# Side-chain replacements in a minibinder for 6-carboxy-5,6,7,8-tetrahydropterin synthase

The target was bacterial 6-carboxy-5,6,7,8-tetrahydropterin synthase.

Target sequence: MSLSTTSEIRVTRVVDFCAAHRYHSDALSEEENARLFGKCHRPHGHGHNYRLEVTVGGPVDPITGMVINLADLDRILREQVIDQLDHSFLNHDIDHFAAVVPTTENIVLWLVDMLEPVLGAIGVSLRHLRLHESDTLFAEVEL

Starting binder sequence: GSARDRLLRLRIPPEIKDEAEKVAKEFNVKFEEDDEGYYWLVGFMDDLFEVLFKLQEAYARIPR

A model of the two together, with the target as the first chain:
């Protein structure tokens, strides 16, 4: 039995942002939106303090002792998550969410699409996202 | 690489498990229960978005 000369170690970084949203889709009529989403469809929206847990994986660099330079990870999360989402109204500020209802599940899938290629370009793999909409509600994706 | 080419496991709330299993059969998405009793949809990103679109009424009925 031969073991790999390197093993994957996972590192998790947590970021917070606030955003507002409304449960609405341009793919549905106004009557359908109102029927399906009720109070969540109110036109002025409502907001949450989101917490995103980002887990990346890779080998530990034998010279630096790191899976990833945390300054690089923090820069990526600032550029891809905070700068786009913090203090935003998702339905209006993010083109994807005009048609796709910005549920916690849809937001976390969109975040995979935003983060995976950028993290891959610097040599680590995105392994897991968990997006908390509140202390008791989260969605998560494993890769 | 593109996240759209990777197989994703999306955790779903238990309140919609029966509807999620039924809808997943209509798409190239697998419905799974893990050893801890949690439920997952497994598929590519575009298929997962389509399943979630079909499930949106069920999601809306979950107490917040």
């Amino acid at each position: 039995m031969s073991l790999s000369t390197t093993s994957e170690i996972r590192v998790t970084r947590v970021v917070d942002f606030c955003a507002a949203h409304r449960y609405h889709s341009d793919a549905l009529s106004e009557e359908e939106n109102a029927r399906l989403f009720g109070k969540c469809h109110r036109p002025h929206g409502h907001g949450h303090n989101y917490r995103l847990e980002v887990t990346v994986g890779g080998p530990v660099d034998p010279i630096t002792g790191m899976v990833i330079n945390l300054a690089d990870l923090d820069r990526i999360l600032r550029e891809q998550v905070i700068d786009q989402l913090d203090h935003s109204f998702l339905n209006h500020d993010i083109d994807h969410f005009a048609a796709v209802v910005p549920t916690t599940e849809n937001i976390v899938l969109w975040l995979v699409d935003m983060l995976e290629p950028v993290l891959g370009a610097i040599g680590v793999s995105l392994r897991h996202l968990r997006l908390h909409e509140s202390d008791t509600l989260f969605a998560e994706v494993e890769l | 690489g593109s996240a759209r080419d990777r197989l994703l496991r999306l955790r779903i709330p238990p309140e919609i498990k029966d509807e999620a299993e039924k809808v997943a059969k209509e798409f190239n998405v697998k419905f799974e229960e893990d050893d801890e009793g949690y439920y997952w949809l497994v598929g590519f990103m575009d298929d997962l978005f389509e399943v979630l679109f079909k499930l949106q009424e069920a999601y809306a009925r979950i107490p917040r």

All structures and binding outcomes described here were predicted by computer rather than measured.

1. The first step made the binder replacements Ala3→Val/Met45→Gln. Ala3, in a loop, lay against target Val112 and Glu116, while Met45, in the second helix, touched target Val112 and Asp113. With these replacements, the binder was predicted to grip the target worse, and the starting design remained the baseline. Val3 kept the old contacts, whereas Gln45 left Val112 and hydrogen-bonded to the target's Asp113 and Leu109 backbone. Those bonds may not have repaid the loss of nonpolar packing.

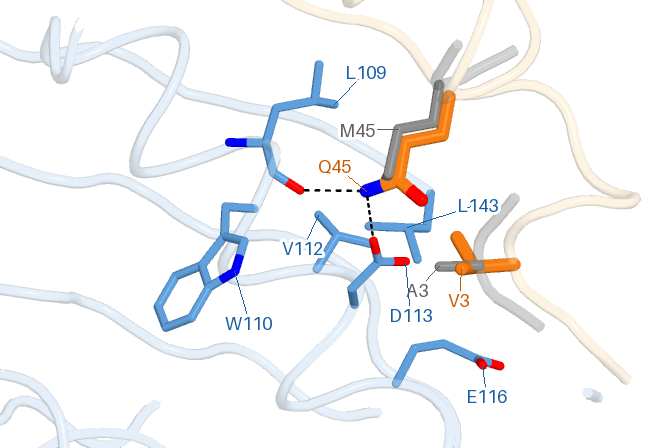
Ala3→Val/Met45→Gln near target Leu109, Val112, Asp113 and Glu116, with old side chains gray, new ones orange and target residues blue. Each close-up shows one of several predicted models, with close polar atoms joined by dashes; a bond that most other predictions lack is treated as absent in the text.

2. Arg11→Leu/Leu52→Ala altered the binder's first strand and second helix. Arg11 rested on target Phe138 and held Glu140 by a salt bridge and a backbone hydrogen bond; Leu52 touched target Glu105. The variant was computed to bind far less strongly than the baseline. Leu11 preserved the packing and backbone bond but could not pair charges, and Ala52 scarcely reached the target. Either loss could have been responsible.

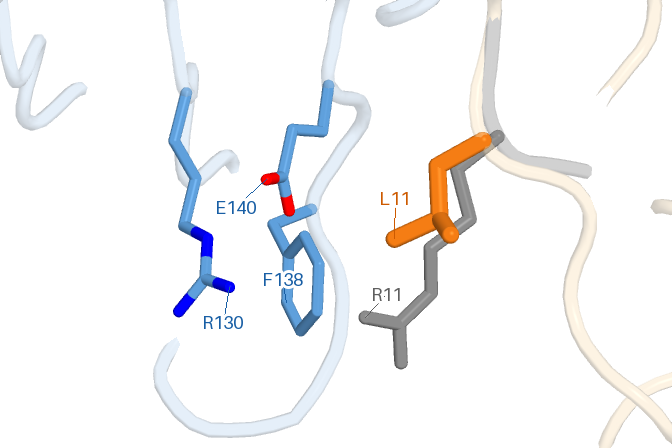
Arg11→Leu beside target Arg130, Phe138 and Glu140.

3. Trp40→Asn/Leu48→Tyr replaced a third-strand tryptophan lying across target Glu140 and Glu142, and a helix leucine seated on target Leu109. This binder was a far weaker predicted hit than the baseline. It could not be placed reliably, so its new contacts were unknown. Asparagine may have offered too little surface, or tyrosine too much bulk.

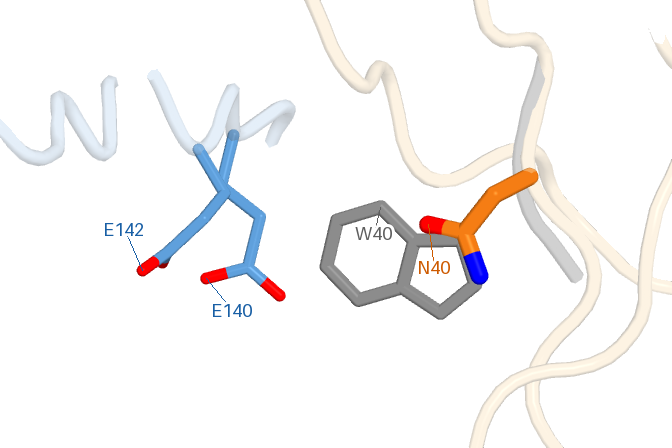
Trp40→Asn beside target Glu140 and Glu142.

4. Arg4→Met/Arg9→Val exchanged a loop arginine and a strand arginine, salt-bridged to target Asp113 and Glu142 respectively. According to the model, the pair decreased binding. Met4 only grazed Asp113, and Val9 retained just the backbone bond to Glu142. Removing positive charge from this acidic surface was a plausible cause, although binder Leu8 and Leu10 also lost their hold on target Val141.

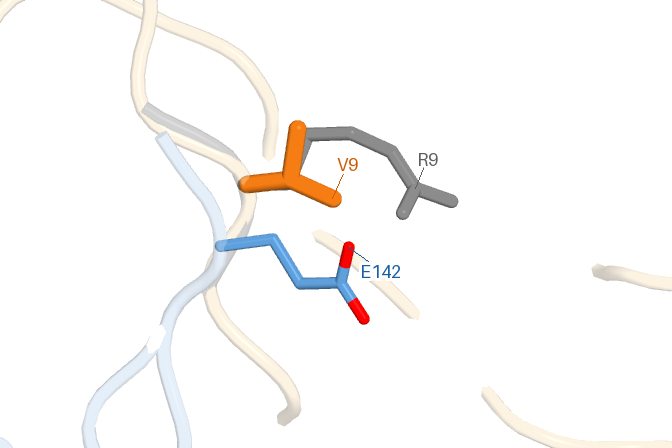
Arg9→Val beside target Glu142.

5. Gly1→Arg/Leu48→Arg changed the binder's first residue, which brushed target Glu116 and Pro117, and the leucine on target Leu109. With both arginines, the predicted grip was far worse, and no dependable binding geometry emerged. A charged group would be costly to bury against Leu109, though this step did not separate the two replacements.

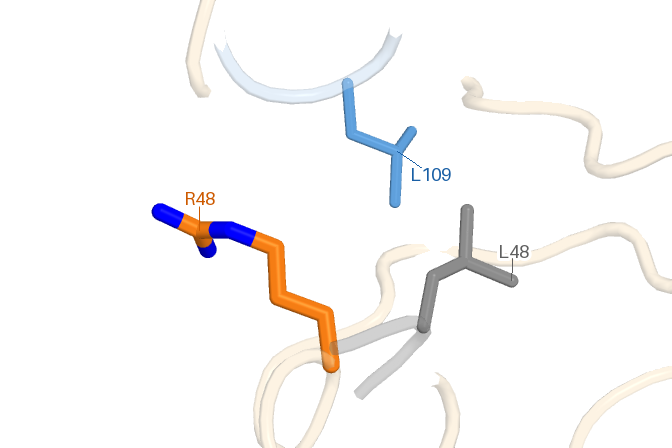
Leu48→Arg near target Leu109, with the variant laid onto the earlier design's pose.

6. Tyr59→Lys/Arg64→Thr altered the binder's far end. Tyr59 leaned on target Glu105, and the terminal Arg64 hydrogen-bonded to target His46 and His48 while pairing with Glu133. The variant was expected to bind about as strongly as the baseline and was not kept. Thr64 hydrogen-bonded to target Tyr23 and Glu133 and reached both histidines through its backbone. Lys59 touched target Leu36 but approached the like-charged Arg35, while binder Arg61 took up Glu105. Gains and losses apparently balanced.

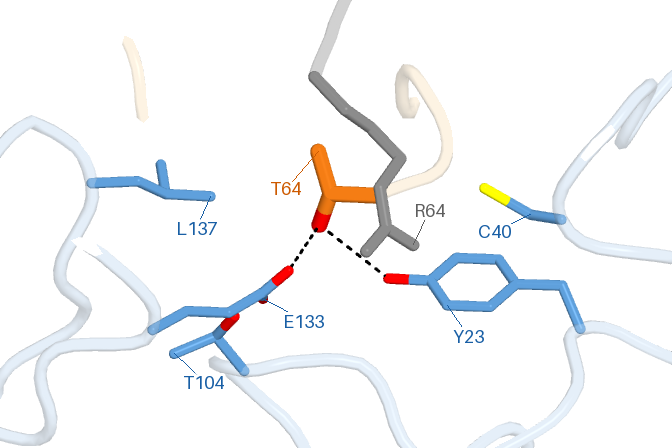
Arg64→Thr near target Tyr23, Glu133 and Leu137, with the old binder laid onto the new pose.

7. Ala3→Thr/Arg9→Lys/Leu52→His/Glu57→Asp came next. On the target, the alanine met Val112 and Glu116, the arginine Glu142, the leucine Glu105, and the glutamate Arg35 and Leu36. The modelled binder was a comparable hit to the baseline, which stayed in place. Thr3 traded Glu116 for target Asp113, Lys9 lost the salt bridge but kept the backbone bond, and Asp57 preserved the old contacts. A new hydrogen bond from His52 to target Thr103 may have offset the losses.

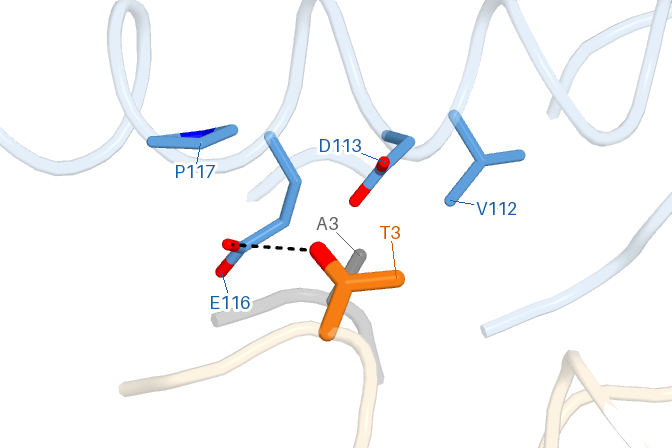
Ala3→Thr among target Val112, Asp113, Glu116 and Pro117.

8. Met45→Gly/Arg64→Phe replaced the methionine on target Val112 and Asp113 and the arginine bonded to target His46, His48 and Glu133. In the model, this greatly decreased binding. Neither new residue maintained contact with the target. Glycine had no side chain to pack and may have loosened the helix, while the phenyl ring could not reproduce arginine's polar bonds.

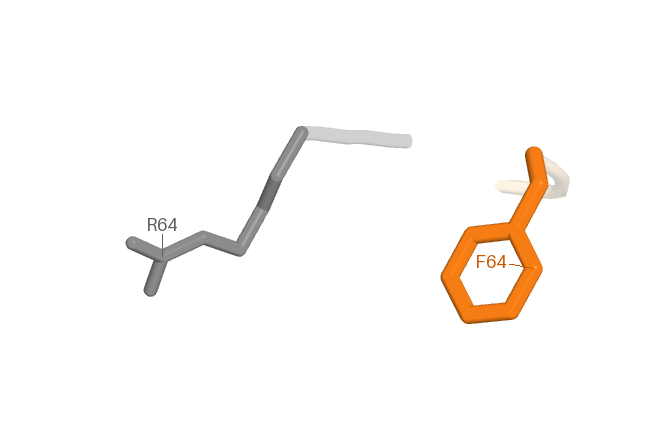
Arg64→Phe, with the old binder laid onto the new pose and no target residue near enough to draw.

9. Arg4→His/Arg11→Phe/Leu52→Ala/Phe53→Trp involved the arginines paired with target Asp113 and Glu140, the leucine on target Glu105, and a helix phenylalanine that skimmed target Ala27 and Leu28. With these four replacements, the binder was predicted to hold far worse. Its placement was too uncertain for contacts to explain why. As in step 2, however, it lacked both the charge of Arg11 and the bulk of Leu52.

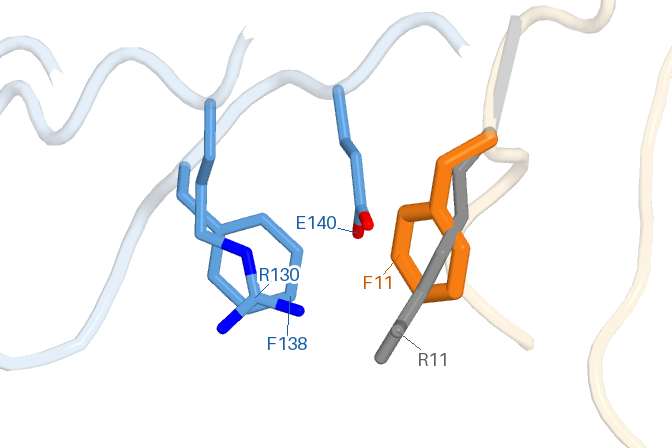
Arg11→Phe beside target Arg130, Phe138 and Glu140.

10. Ala3→Tyr/Arg4→His/Phe49→Tyr/Leu52→Tyr combined loop and helix changes. The loop pair contacted target Val112, Asp113 and Glu116; Phe49 sat among target His96, Val100, Asn106 and Leu109; and Leu52 touched target Glu105. The variant's computed binding was far weaker than the baseline's. No trustworthy complex was obtained, so crowding by the tyrosines and loss of the Arg4 salt bridge remained conjectures.

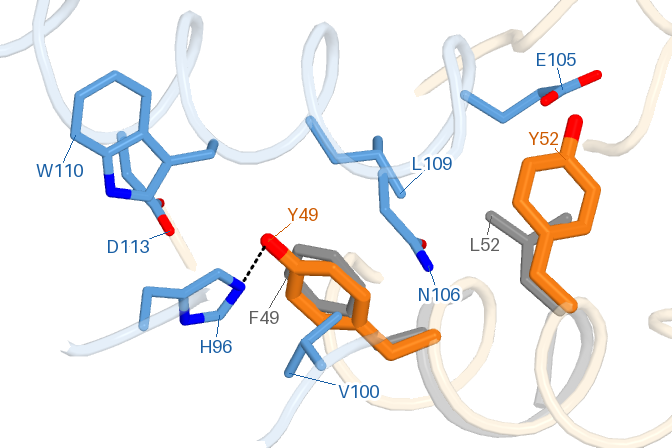
Phe49→Tyr/Leu52→Tyr near target His96, Val100, Glu105, Asn106 and Leu109.

11. Gly1→Arg/Phe49→Arg revisited the glycine near target Glu116 and Pro117 and the ring lodged among target His96, Val100, Asn106 and Leu109. This binder was a stronger predicted hit and became the baseline. Arg49 gave up the ring's packing for a salt bridge to target Asp113, while Arg1 found no lasting partner. The new charge pair was the likeliest explanation, though general attraction to the acidic surface may have contributed. The tolerance of Arg1 here also pointed to Leu48→Arg as the liability in step 5.

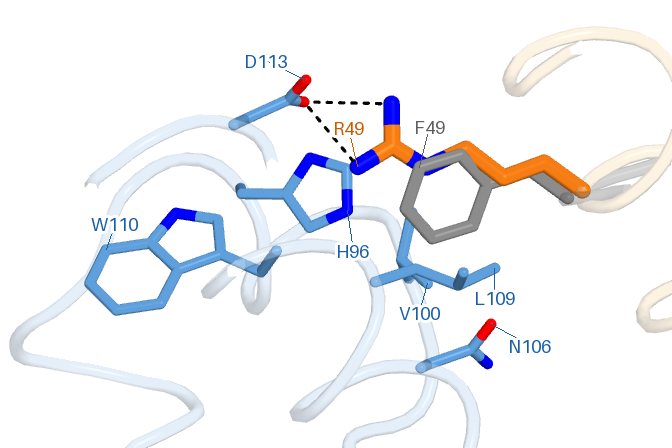
Phe49→Arg near target His96, Val100, Leu109 and Asp113.

12. Met45→Leu/Arg64→His was made on this new baseline, where Met45 lay on target Leu109 and Val112, and Arg64 now only brushed target Tyr23. According to the model, the pair increased binding, and both were carried forward. Leu45 settled against target Leu109 and Asp113, and His64 lightly touched target Tyr23 and Cys40. Binder Ala3 and Leu8 gained contact with Val112, suggesting a closer overall fit to the target helix.

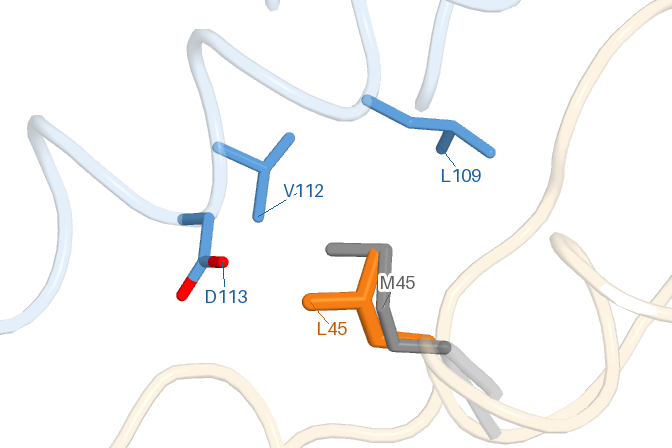
Met45→Leu beside target Leu109, Val112 and Asp113.

13. Leu8→Ile/Arg49→Gln/Gln56→Leu/Glu57→Gln followed. The strand leucine touched target Val112 and Leu143; along the binder helix, Arg49 paired with target Asp113, Gln56 met target Phe37, and Glu57 paired with target Arg35. With these replacements, the predicted grip was about the same, and the baseline was retained. Both salt bridges disappeared, but Ile8 lay against target Val141 and Leu143, and Leu56 against target Leu36 and Phe37. Nonpolar packing may have compensated.

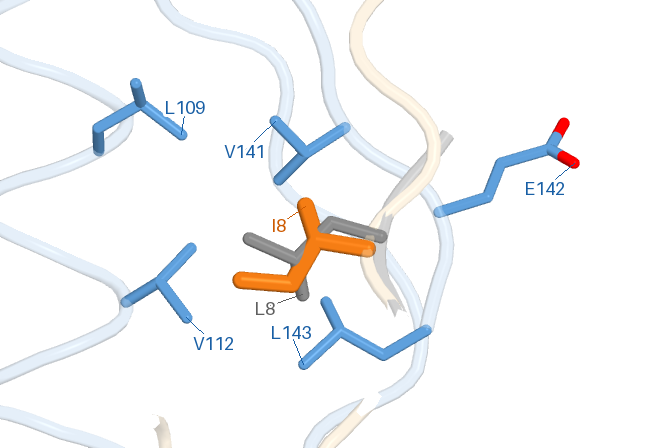
Leu8→Ile near target Val112, Val141 and Leu143.

14. Arg9→Lys/Gln56→Glu/Glu57→Pro/Ile62→Val replaced the arginine paired with target Glu142, the glutamine on target Phe37, the glutamate on target Arg35 and Leu36, and a loop isoleucine without a steady partner. The variant was predicted to bind more strongly and became the baseline. Glu56 hydrogen-bonded to the target's Ser25 and Val101 backbone, and Pro57 rested on target Leu28. Lys9 kept only the backbone bond, and Val62 remained unengaged. Binder Arg49, Leu52 and Tyr59 also gained contacts, so a better-seated helix may have outweighed the lost salt bridges.

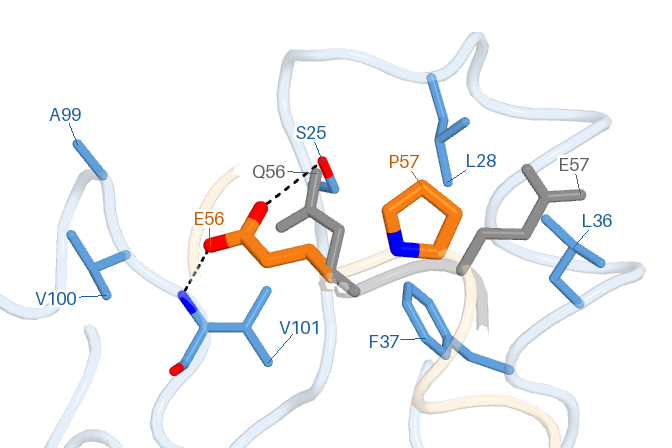
Gln56→Glu/Glu57→Pro near target Ser25, Leu28, Phe37 and Val101.

15. Ser2→Pro/Arg11→Gln/Arg49→Lys/Leu52→Met changed an unengaged loop serine and three interface residues. Arg11 held target Phe138 and Glu140, Arg49 met target His96 and Asp113, and Leu52 covered target Glu105, Asn106 and Leu109. This binder was a weaker hit in the prediction and was set aside. Gln11 lost Phe138 and the salt bridge, Lys49 kept its bridge but left His96, Met52 left Asn106, and Pro2 hardly reached the target. Losing Arg11 again was a plausible cause, though not an isolated one.

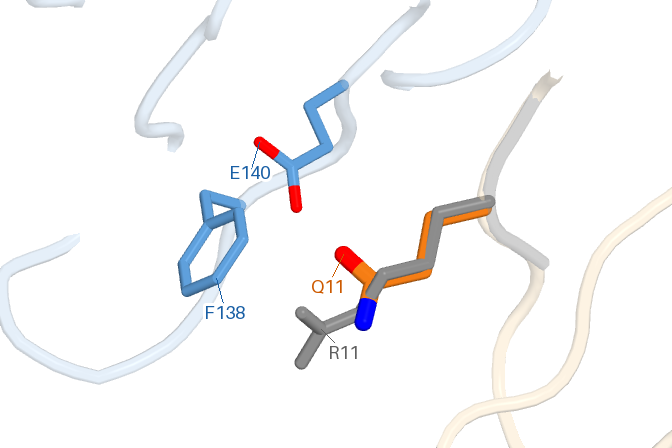
Arg11→Gln beside target Phe138 and Glu140.

16. Leu48→Arg/Glu56→Leu exchanged the leucine on target Leu109 and the glutamate bonded to target Ser25 and Val101. The model indicated a large decrease in binding and gave no reliable arrangement of the complex. Leucine could not supply the glutamate's hydrogen bonds, and, as in step 5, arginine probably suited the nonpolar contact at binder position 48 poorly.

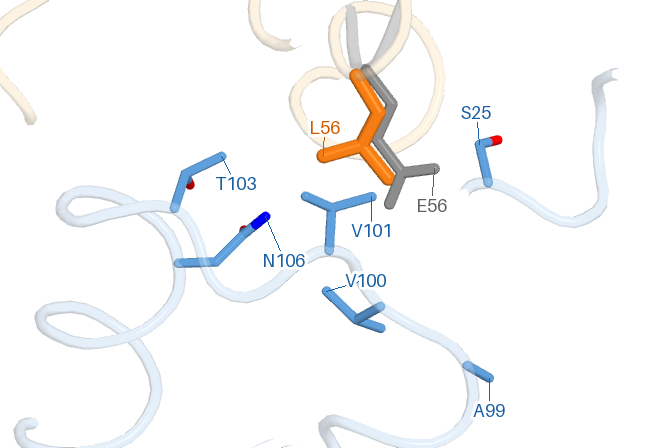
Glu56→Leu near target Ser25, Val100 and Val101, with the variant laid onto the earlier design's pose.

The best design was that of step 14, predicted to bind far better than the start. It carried Gly1→Arg/Arg9→Lys/Met45→Leu/Phe49→Arg/Gln56→Glu/Glu57→Pro/Ile62→Val/Arg64→His.

Final binder sequence: RSARDRLLKLRIPPEIKDEAEKVAKEFNVKFEEDDEGYYWLVGFLDDLREVLFKLEPAYARVPH

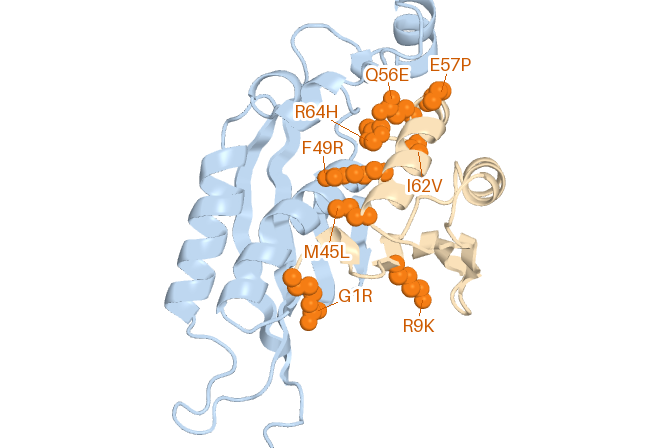
The final complex, with the target pale blue, the binder pale orange and side chains that differ from the start as orange spheres.

The predictions favored a binder whose first strand paired with target Glu140 and Glu142 through the backbone at positions 11 and 9, and whose leucines at 8, 10, 45, 48 and 52 covered the surface around target Leu109 and Val112. Around this core they favored positive charge, with Arg4 and Arg49 facing target Asp113, Arg6 facing Glu116, and Arg11 facing Glu140. Farther along, the preferred design offered a hydrogen-bond acceptor at 56 to target Ser25 and Val101, a compact nonpolar residue at 57 to target Leu28, and a polar residue at 64 to target Glu133.

The predictions disfavored variants with arginine or tyrosine at binder position 48, glycine or glutamine at 45, alanine or tyrosine at 52, or the loss of Arg4, Arg11 or Trp40. The salt bridges at 9 and 57 appeared dispensable. Because every step combined replacements, these preferences for individual positions remained inferences.